The target was a hemerythrin-like domain-containing protein from Rhodospirillales. The site on it comprised helical surfaces and an adjoining loop, and the binder was a 122-residue nanobody.

Target sequence: MPVLQWDDGLNVGVGFMDADHVVAAEQINGLADAADAAQRASLLAAFIDHCRHHFAREEGLMEKTGFFALGCHRGEHQRVLSELADVQAKLAAGESVDSYFRDDLPNWLMIHRNTMDAITAEFARSAGYTE

Starting nanobody: QWQLVESGGGLVQAGGSLRLSCTASGFTFIIDYMGWYRQTAGNEREWVAFIDYDGKTKYADSVKGRFTISRDNAKNTVYLQMNSLKPEDTAVYYCAAFVFIRGGFIALLIYWGQGTPVTVSS

This is the structural model for those sequences.
């Protein structure tokens, strides 16, 4: 069973955010179910790259719309990227990281989407942003 | 058990004024931000005004110069003074309280009031 089951009820209502979240959920499921450390390392590099691009787009939206909590939202993006780099180093060193990908990261995505991203999207739409 | 209680809504003629208030009770954390949203039938809620704990404000363009948000931290109460009201200001107005939760990561929690209807007649 996948660690994340994404459906339209989880969309935040901004097209690029919703599309990027679907990709992120698929990538997290792949990371949780990776066959070996080499595959997980490859998937993790792709996920980090996706996160960098996704976060840059979200932060651009927040700047364009004047989102009031931009500083805190950007700060959490920086924190999770640093965390992923640390996990990447642990994986490369042969340390066990299974619980991170099966529990911590999926939980983070759902909470981040339900709190920070939902409010960011709502604010953007109320400020006149259309996809 | 927390509560957000709005008051001050009602019917007013265009060009008139209303003052909304919202009192927060039962919160065990500092409320980092308070604000007002509004919603018309069939539409999503739209942001109106925002105020942080230190009193810094931000307004939607549609209300700038007409609405003033203020806050009394001792009473955990936020106010929205709405002047020069227009028919397009007709909506249900919702109080919102925003709390940052910090632990292993940062999350922003939002708490909603029940809403207070405002009708501006032409």
């Amino acid at each position: 069973m996948p660690v994340l089951q994404w459906d339209d009820g989880l969309n935040v209502g901004v097209g690029f955010m919703d599309a990027d979240h679907v990709v992120a959920a698929e990538q997290i499921n792949g990371l949780a179910d990776a066959a070996d450390a080499a595959q997980r390392a490859s998937l993790l590099a792709a996920f980090i790259d996706h996160c960098r691009h996704h976060f840059a787009r979200e932060e651009g939206l927040m700047e364009k719309t004047g989102f009031f909590a931009l500083g805190c939202h950007r700060g959490e993006h920086q924190r999770v990227l640093s965390e992923l780099a640390d996990v990447q180093a642990k994986l490369a060193a042969g340390e066990s990281v299974d619980s991170y990908f099966r529990d911590d990261l999926p939980n983070w995505l759902m909470i981040h989407r339900n709190t920070m991203d939902a409010i960011t999207a709502e604010f953007a739409r109320s400020a006149g942003y259309t996809e | 058990q927390w509560q957000l209680v709005e008051s001050g809504g009602g019917l007013v003629q265009a060009g008139g004024s209303l003052r909304l208030s919202c009192t927060a009770s039962g919160f065990t954390f500092i409320i980092d931000y308070m604000g007002w949203y509004r919603q018309t039938a069939g539409n999503e809620r739209e942001w109106v005004a925002f105020i942080d704990y230190d009193g810094k404000t931000k307004y939607a363009d549609s209300v700038k110069g007409r609405f003033t948000i203020s806050r009394d931290n001792a009473k955990n109460t936020v106010y929205l003074q709405m002047n020069s009201l227009k028919p397009e200001d007709t909506a249900v107005y919702y109080c919102a309280a925003f709390v940052f939760i910090r632990g292993g990561f940062i999350a922003l929690l939002i708490y909603w009031g029940q809403g207070t209807p405002v009708t501006v007649s032409s």

Every structure and binding outcome here came from computation, with nothing measured. Numbering runs sequentially along each chain, without an antibody scheme. Each candidate carried mutations in the nanobody and was compared with the parent, the best design up to that point.

## Candidate 1: L108I

L108I changed a CDR3 leucine that rested against target I119. With this mutation, the parent was predicted to be matched as a binder, and it stayed in place. Isoleucine also reached target C72 and M116, but the extra contacts brought no evident benefit.

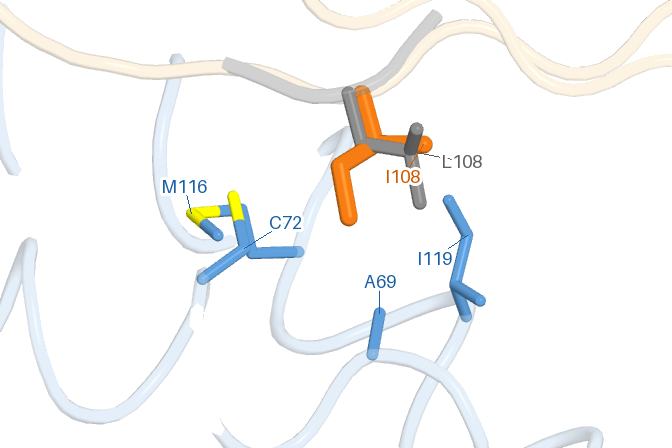
L108I is shown with the old side chain in gray, the new in orange, and target C72, M116 and I119 in blue. Here and below, any dashes link polar atoms that lie close in one sampled model; the description keeps to bonds found in a majority of the models.

## Candidate 2: F100Y

F100Y added a hydroxyl to a CDR3 ring touching target C72. Taken alone, the variant was expected to bind about as tightly as the parent, and was not kept. Tyrosine made the same contact, suggesting that the hydroxyl added little.

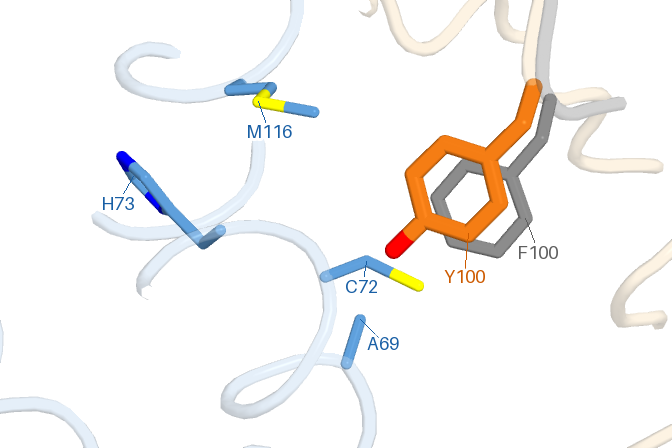
F100Y is shown beside target C72, H73 and M116.

## Candidate 3: L108H

L108H replaced the leucine against target I119 with histidine. Upon this mutation, the complex was predicted to form less readily, so the parent remained. No reliable binding arrangement emerged, perhaps because a polar ring suited this hydrophobic spot poorly.

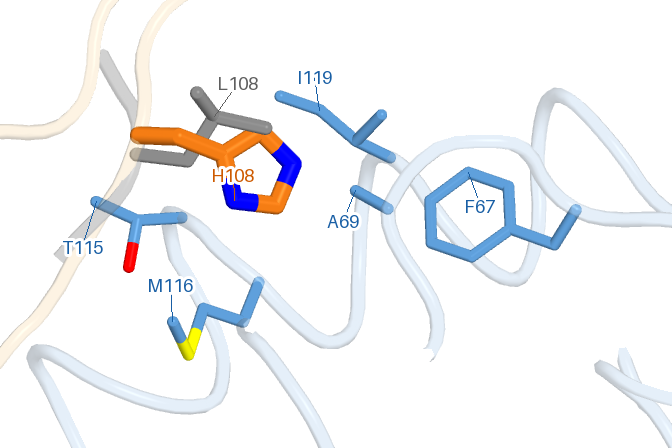
L108H is shown near target T115, M116 and I119.

## Candidate 4: I106L

I106L altered a CDR3 residue that made a backbone hydrogen bond to target E76. With it, the parent was outperformed in predicted binding, and the candidate became the new parent. Leucine kept that bond and settled against target C72, E76 and M116, while binder Y33 gained contact with target A69. Moving the branch farther from the backbone probably improved the fit.

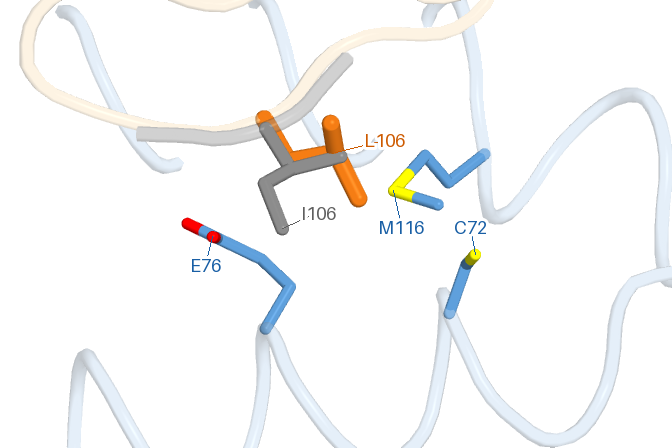
I106L is shown with target C72, E76 and M116.

## Candidate 5: I110Q

I110Q put an amide in place of a CDR3 isoleucine touching target I119. The variant was expected to bind far more tightly than the parent, and was carried forward. Glutamine still touched I119 and formed a hydrogen bond to target E122, while framework Y37 and W47 gained contacts around target S126 and A127. A longer, more flexible side chain may have fitted better here, although the hydrogen bond's share was unclear.

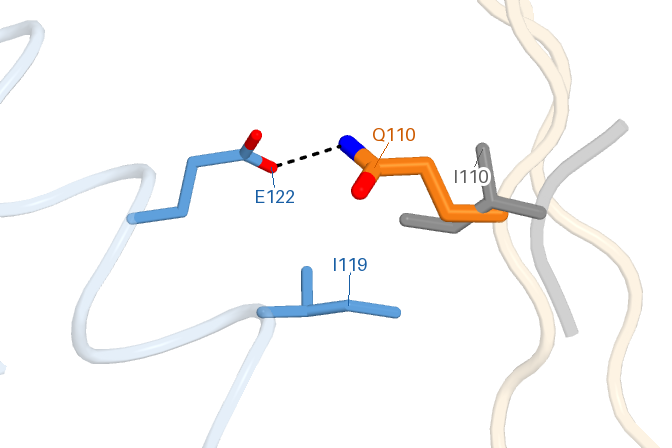
I110Q is shown beside target I119 and E122.

## Candidate 6: Y33F+L106Y+Q110M

Before Y33F+L106Y+Q110M, Y33 in CDR1 touched target F68 and A69, L106 met target C72 and E76, and Q110 engaged target I119 and E122. Upon these mutations, the modelled complex formed far less readily, and they were dropped.

F33 added target C72, Y106 traded C72 for target G75, and M110 lost the hydrogen bond. Binder E44 and W112 also lost their packing against target R125 and E122, respectively. Tyrosine may have been too bulky at 106, but the combination did not isolate a cause.

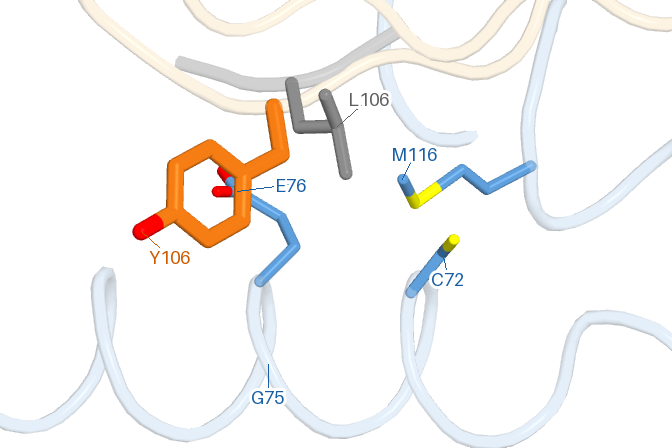
L106Y is shown with target C72, G75 and E76.

## Candidate 7: L108F

L108F enlarged the leucine that now lay against target M116 and I119. The parent was predicted to be much the better binder, and was retained. Phenylalanine kept both contacts, reached target F68 and A69, and made a backbone hydrogen bond to target T115. These gains did not explain the loss, though accommodating the ring may have strained the loop.

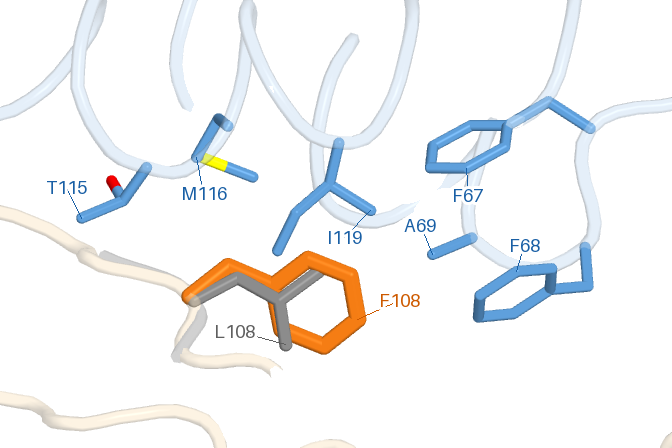
L108F is shown among target F68, A69, T115, M116 and I119.

## Candidate 8: Y33M+F105A+L108Y

Y33M+F105A+L108Y changed Y33, beside target F68 and A69; F105 in CDR3, beside target W108 and I111; and binder L108, beside target M116 and I119. The variant was expected to bind far less tightly than the parent, and was discarded. It could not be placed reliably on the target. Removing two rings and introducing another at 108 could each have disturbed the fit.

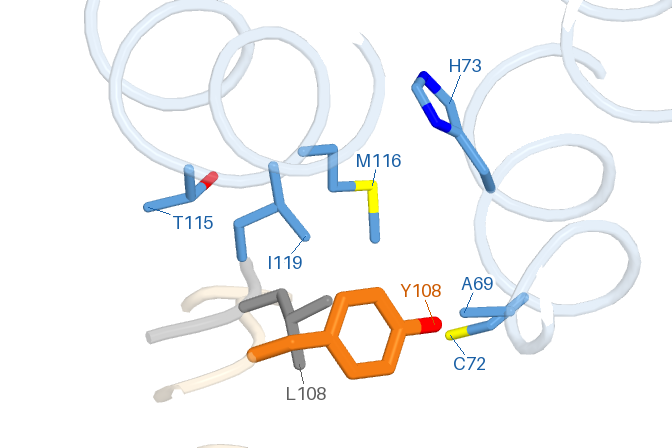
L108Y is shown near target C72, M116 and I119.

## Candidate 9: F100Y

F100Y again changed the ring against target C72, now in a parent carrying I106L+I110Q. The complex was predicted to form as readily as before, and the parent stayed. Tyrosine retained the contact, while binder L106 shifted its packing from target E76 to M116. The hydroxyl again seemed dispensable.

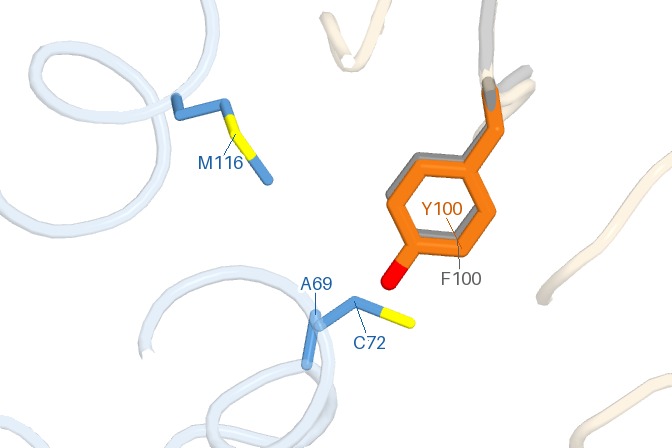
F100Y is shown with target A69, C72 and M116.

## Candidate 10: F100L+G104P+F105I

F100L+G104P+F105I altered CDR3 where F100 touched target C72, G104 grazed target R79, and F105 lay against target W108 and I111. With these mutations, the parent was predicted to be outperformed, and all three were carried forward.

L100 and I105 preserved the contacts of the rings they replaced, P104 made a backbone hydrogen bond to target R79, and L106 gained contact with target M116. Proline may have steadied the loop with its carbonyl facing the arginine, but no mutation could be credited individually.

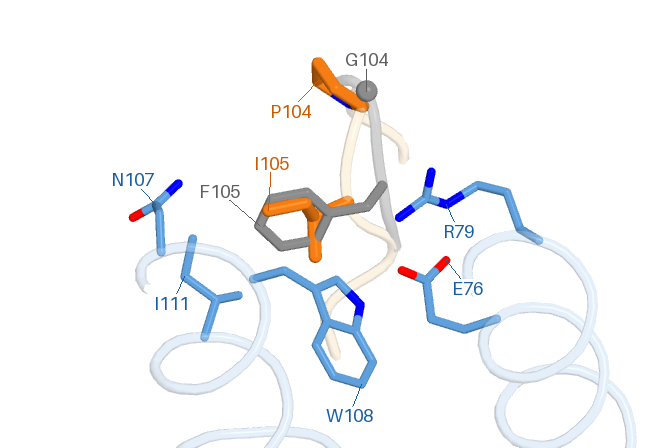
F105I and G104P are shown near target R79, W108 and I111.

## Candidate 11: K58N+A107Q+L108N

Before K58N+A107Q+L108N, K58 in CDR2 hydrogen-bonded to the backbone of target G66, A107 in CDR3 touched target T115, and L108 met target M116 and I119. Taken together, the mutations gave far weaker predicted binding and were left behind. No dependable complex was obtained. A polar asparagine facing hydrophobic residues was one plausible cause, though either other mutation could have contributed.

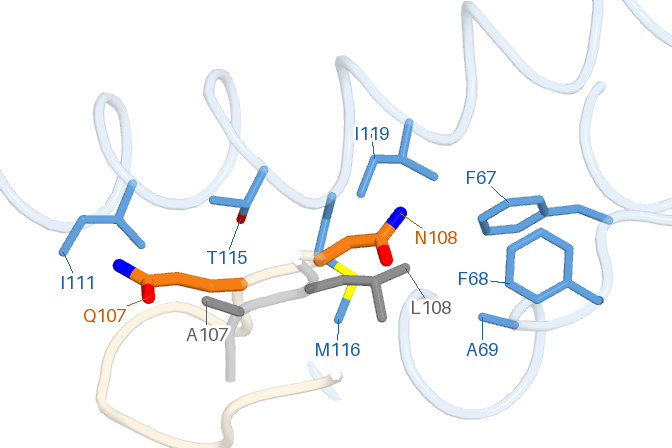
L108N and A107Q are laid onto the parent's pose, near target T115, M116 and I119.

## Candidate 12: L108R

L108R introduced a positive charge where leucine contacted target M116 and I119. Upon this mutation, the complex was predicted to form far less readily, so leucine stayed. The nanobody's placement was uncertain, probably because a long, charged side chain is costly to bury against nonpolar ones.

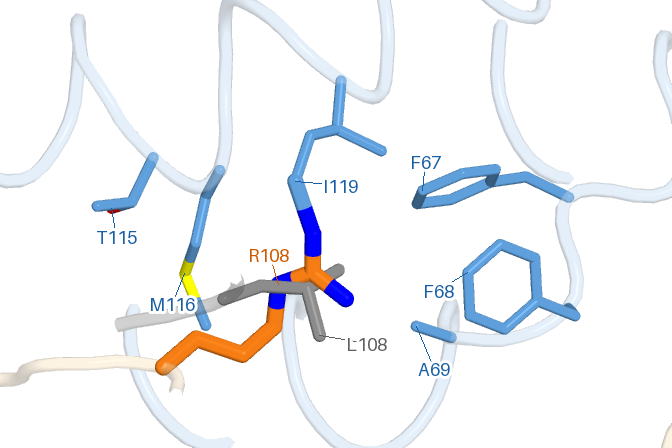
L108R is shown near target F68, M116 and I119.

## Candidate 13: F50L

F50L replaced a CDR2 ring that leaned on target F68. The parent was matched in predicted binding, and the mutation was not adopted. Leucine touched both F68 and target F123, so aromaticity appeared unnecessary here. Elsewhere, binder E44 gained a salt bridge to target R125, and W47 lost contact with target A127.

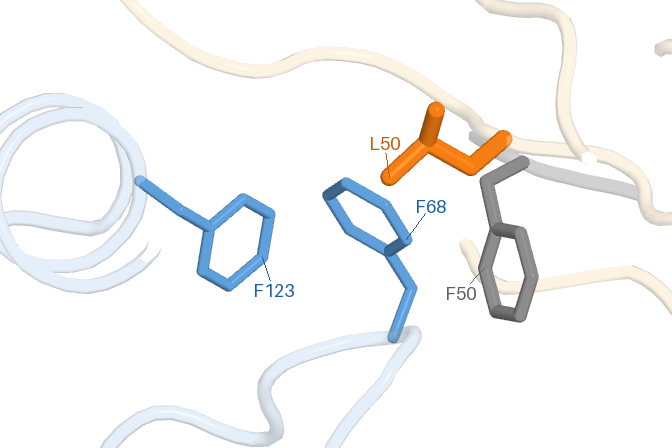
F50L is shown beside target F68 and F123.

## Candidate 14: Y33V+F50L+F98E

Y33V+F50L+F98E removed three rings around target F68, of which Y33 also touched target A69 and F98, in CDR3, target I119. The variant was expected to bind far less tightly than the parent, and was set aside. It yielded no trustworthy binding geometry. Since F50L alone was tolerated, suspicion fell on the smaller residue at 33, the charge at 98, or the combined loss of rings.

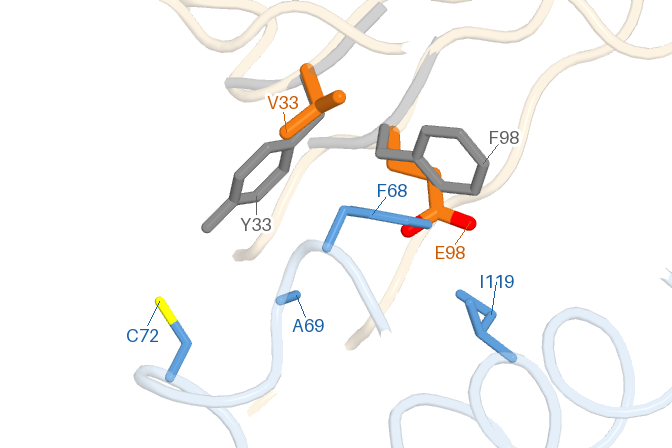
Y33V and F98E are laid onto the parent's pose, near target F68, A69 and I119.

## Candidate 15: Y33I+F50I+P104D

Y33I+F50I+P104D replaced two rings touching target F68 and the proline whose backbone bonded to target R79. Upon these mutations, the computed complex formed far less readily, and none was kept. The contacts could not be assigned with confidence. Poorer coverage of F68 or a looser CDR3 may have outweighed any attraction between aspartate and R79.

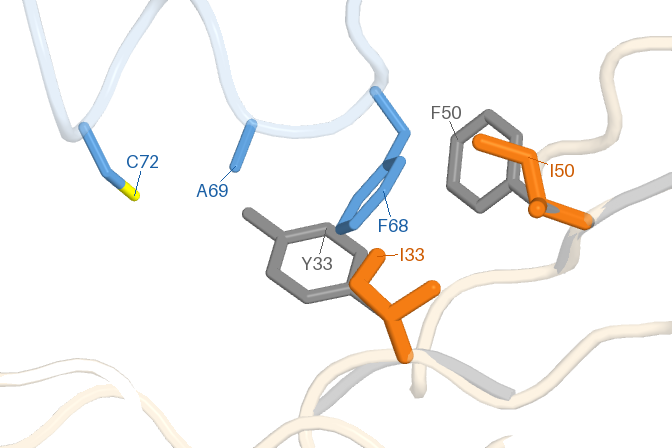
Y33I and F50I are laid onto the parent's pose, near target F68, A69 and C72.

## Candidate 16: Q110M

Q110M replaced the glutamine that touched target I119 and hydrogen-bonded to target E122. With this mutation, the parent was predicted to be matched, and glutamine stayed. Methionine kept the I119 contact without the bond, suggesting that a long, flexible shape mattered more than the amide. Although the parent differed, this also pointed toward Y33F or L106Y as the trouble in candidate 6.

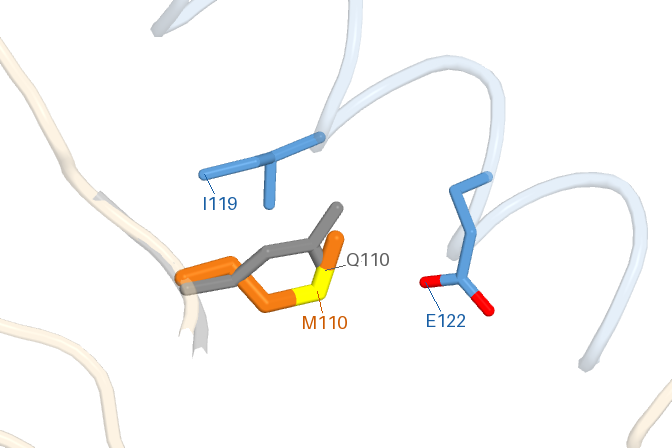
Q110M is shown beside target I119 and E122.

## The overall best design

Candidate 10 was the best design, carrying F100L+G104P+F105I+I106L+I110Q. It was predicted to bind far better than the start, with a confidently modelled interface.

Final nanobody: QWQLVESGGGLVQAGGSLRLSCTASGFTFIIDYMGWYRQTAGNEREWVAFIDYDGKTKYADSVKGRFTISRDNAKNTVYLQMNSLKPEDTAVYYCAAFVLIRGPILALLQYWGQGTPVTVSS

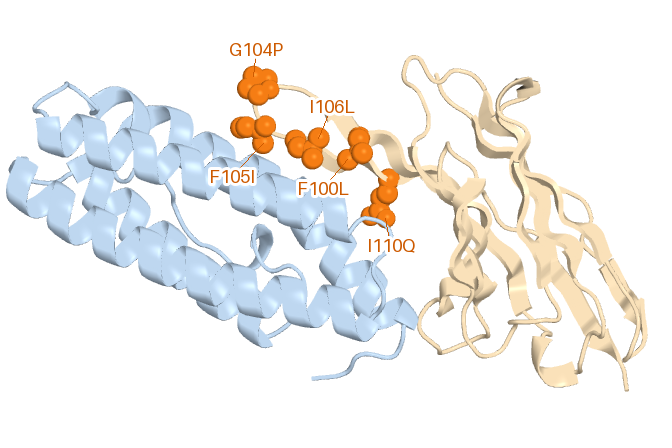
The final complex is shown with the target in pale blue, the binder in pale orange, and side chains that differ from the start as orange spheres.

## What this target wants

The predictions favored medium-sized aliphatic side chains at binder positions 106 and 108, facing target C72, M116 and I119. Leucine was preferred at 106, while leucine or isoleucine served at 108. Position 110 did best with a flexible glutamine or methionine. L100, P104 and I105 helped as a set, engaging target C72, R79, W108 and I111.

Binder Y33, F50 and F98 covered target F68, with leucine tolerated at 50. Framework Y37, E44 and W47 met the target helix from F123 to A127, although their preferences went untested.

The predictions argued against aromatic, polar or charged residues at binder position 108, even when a ring added contacts. Less directly, they also disfavored stripping several rings from around target F68 at once.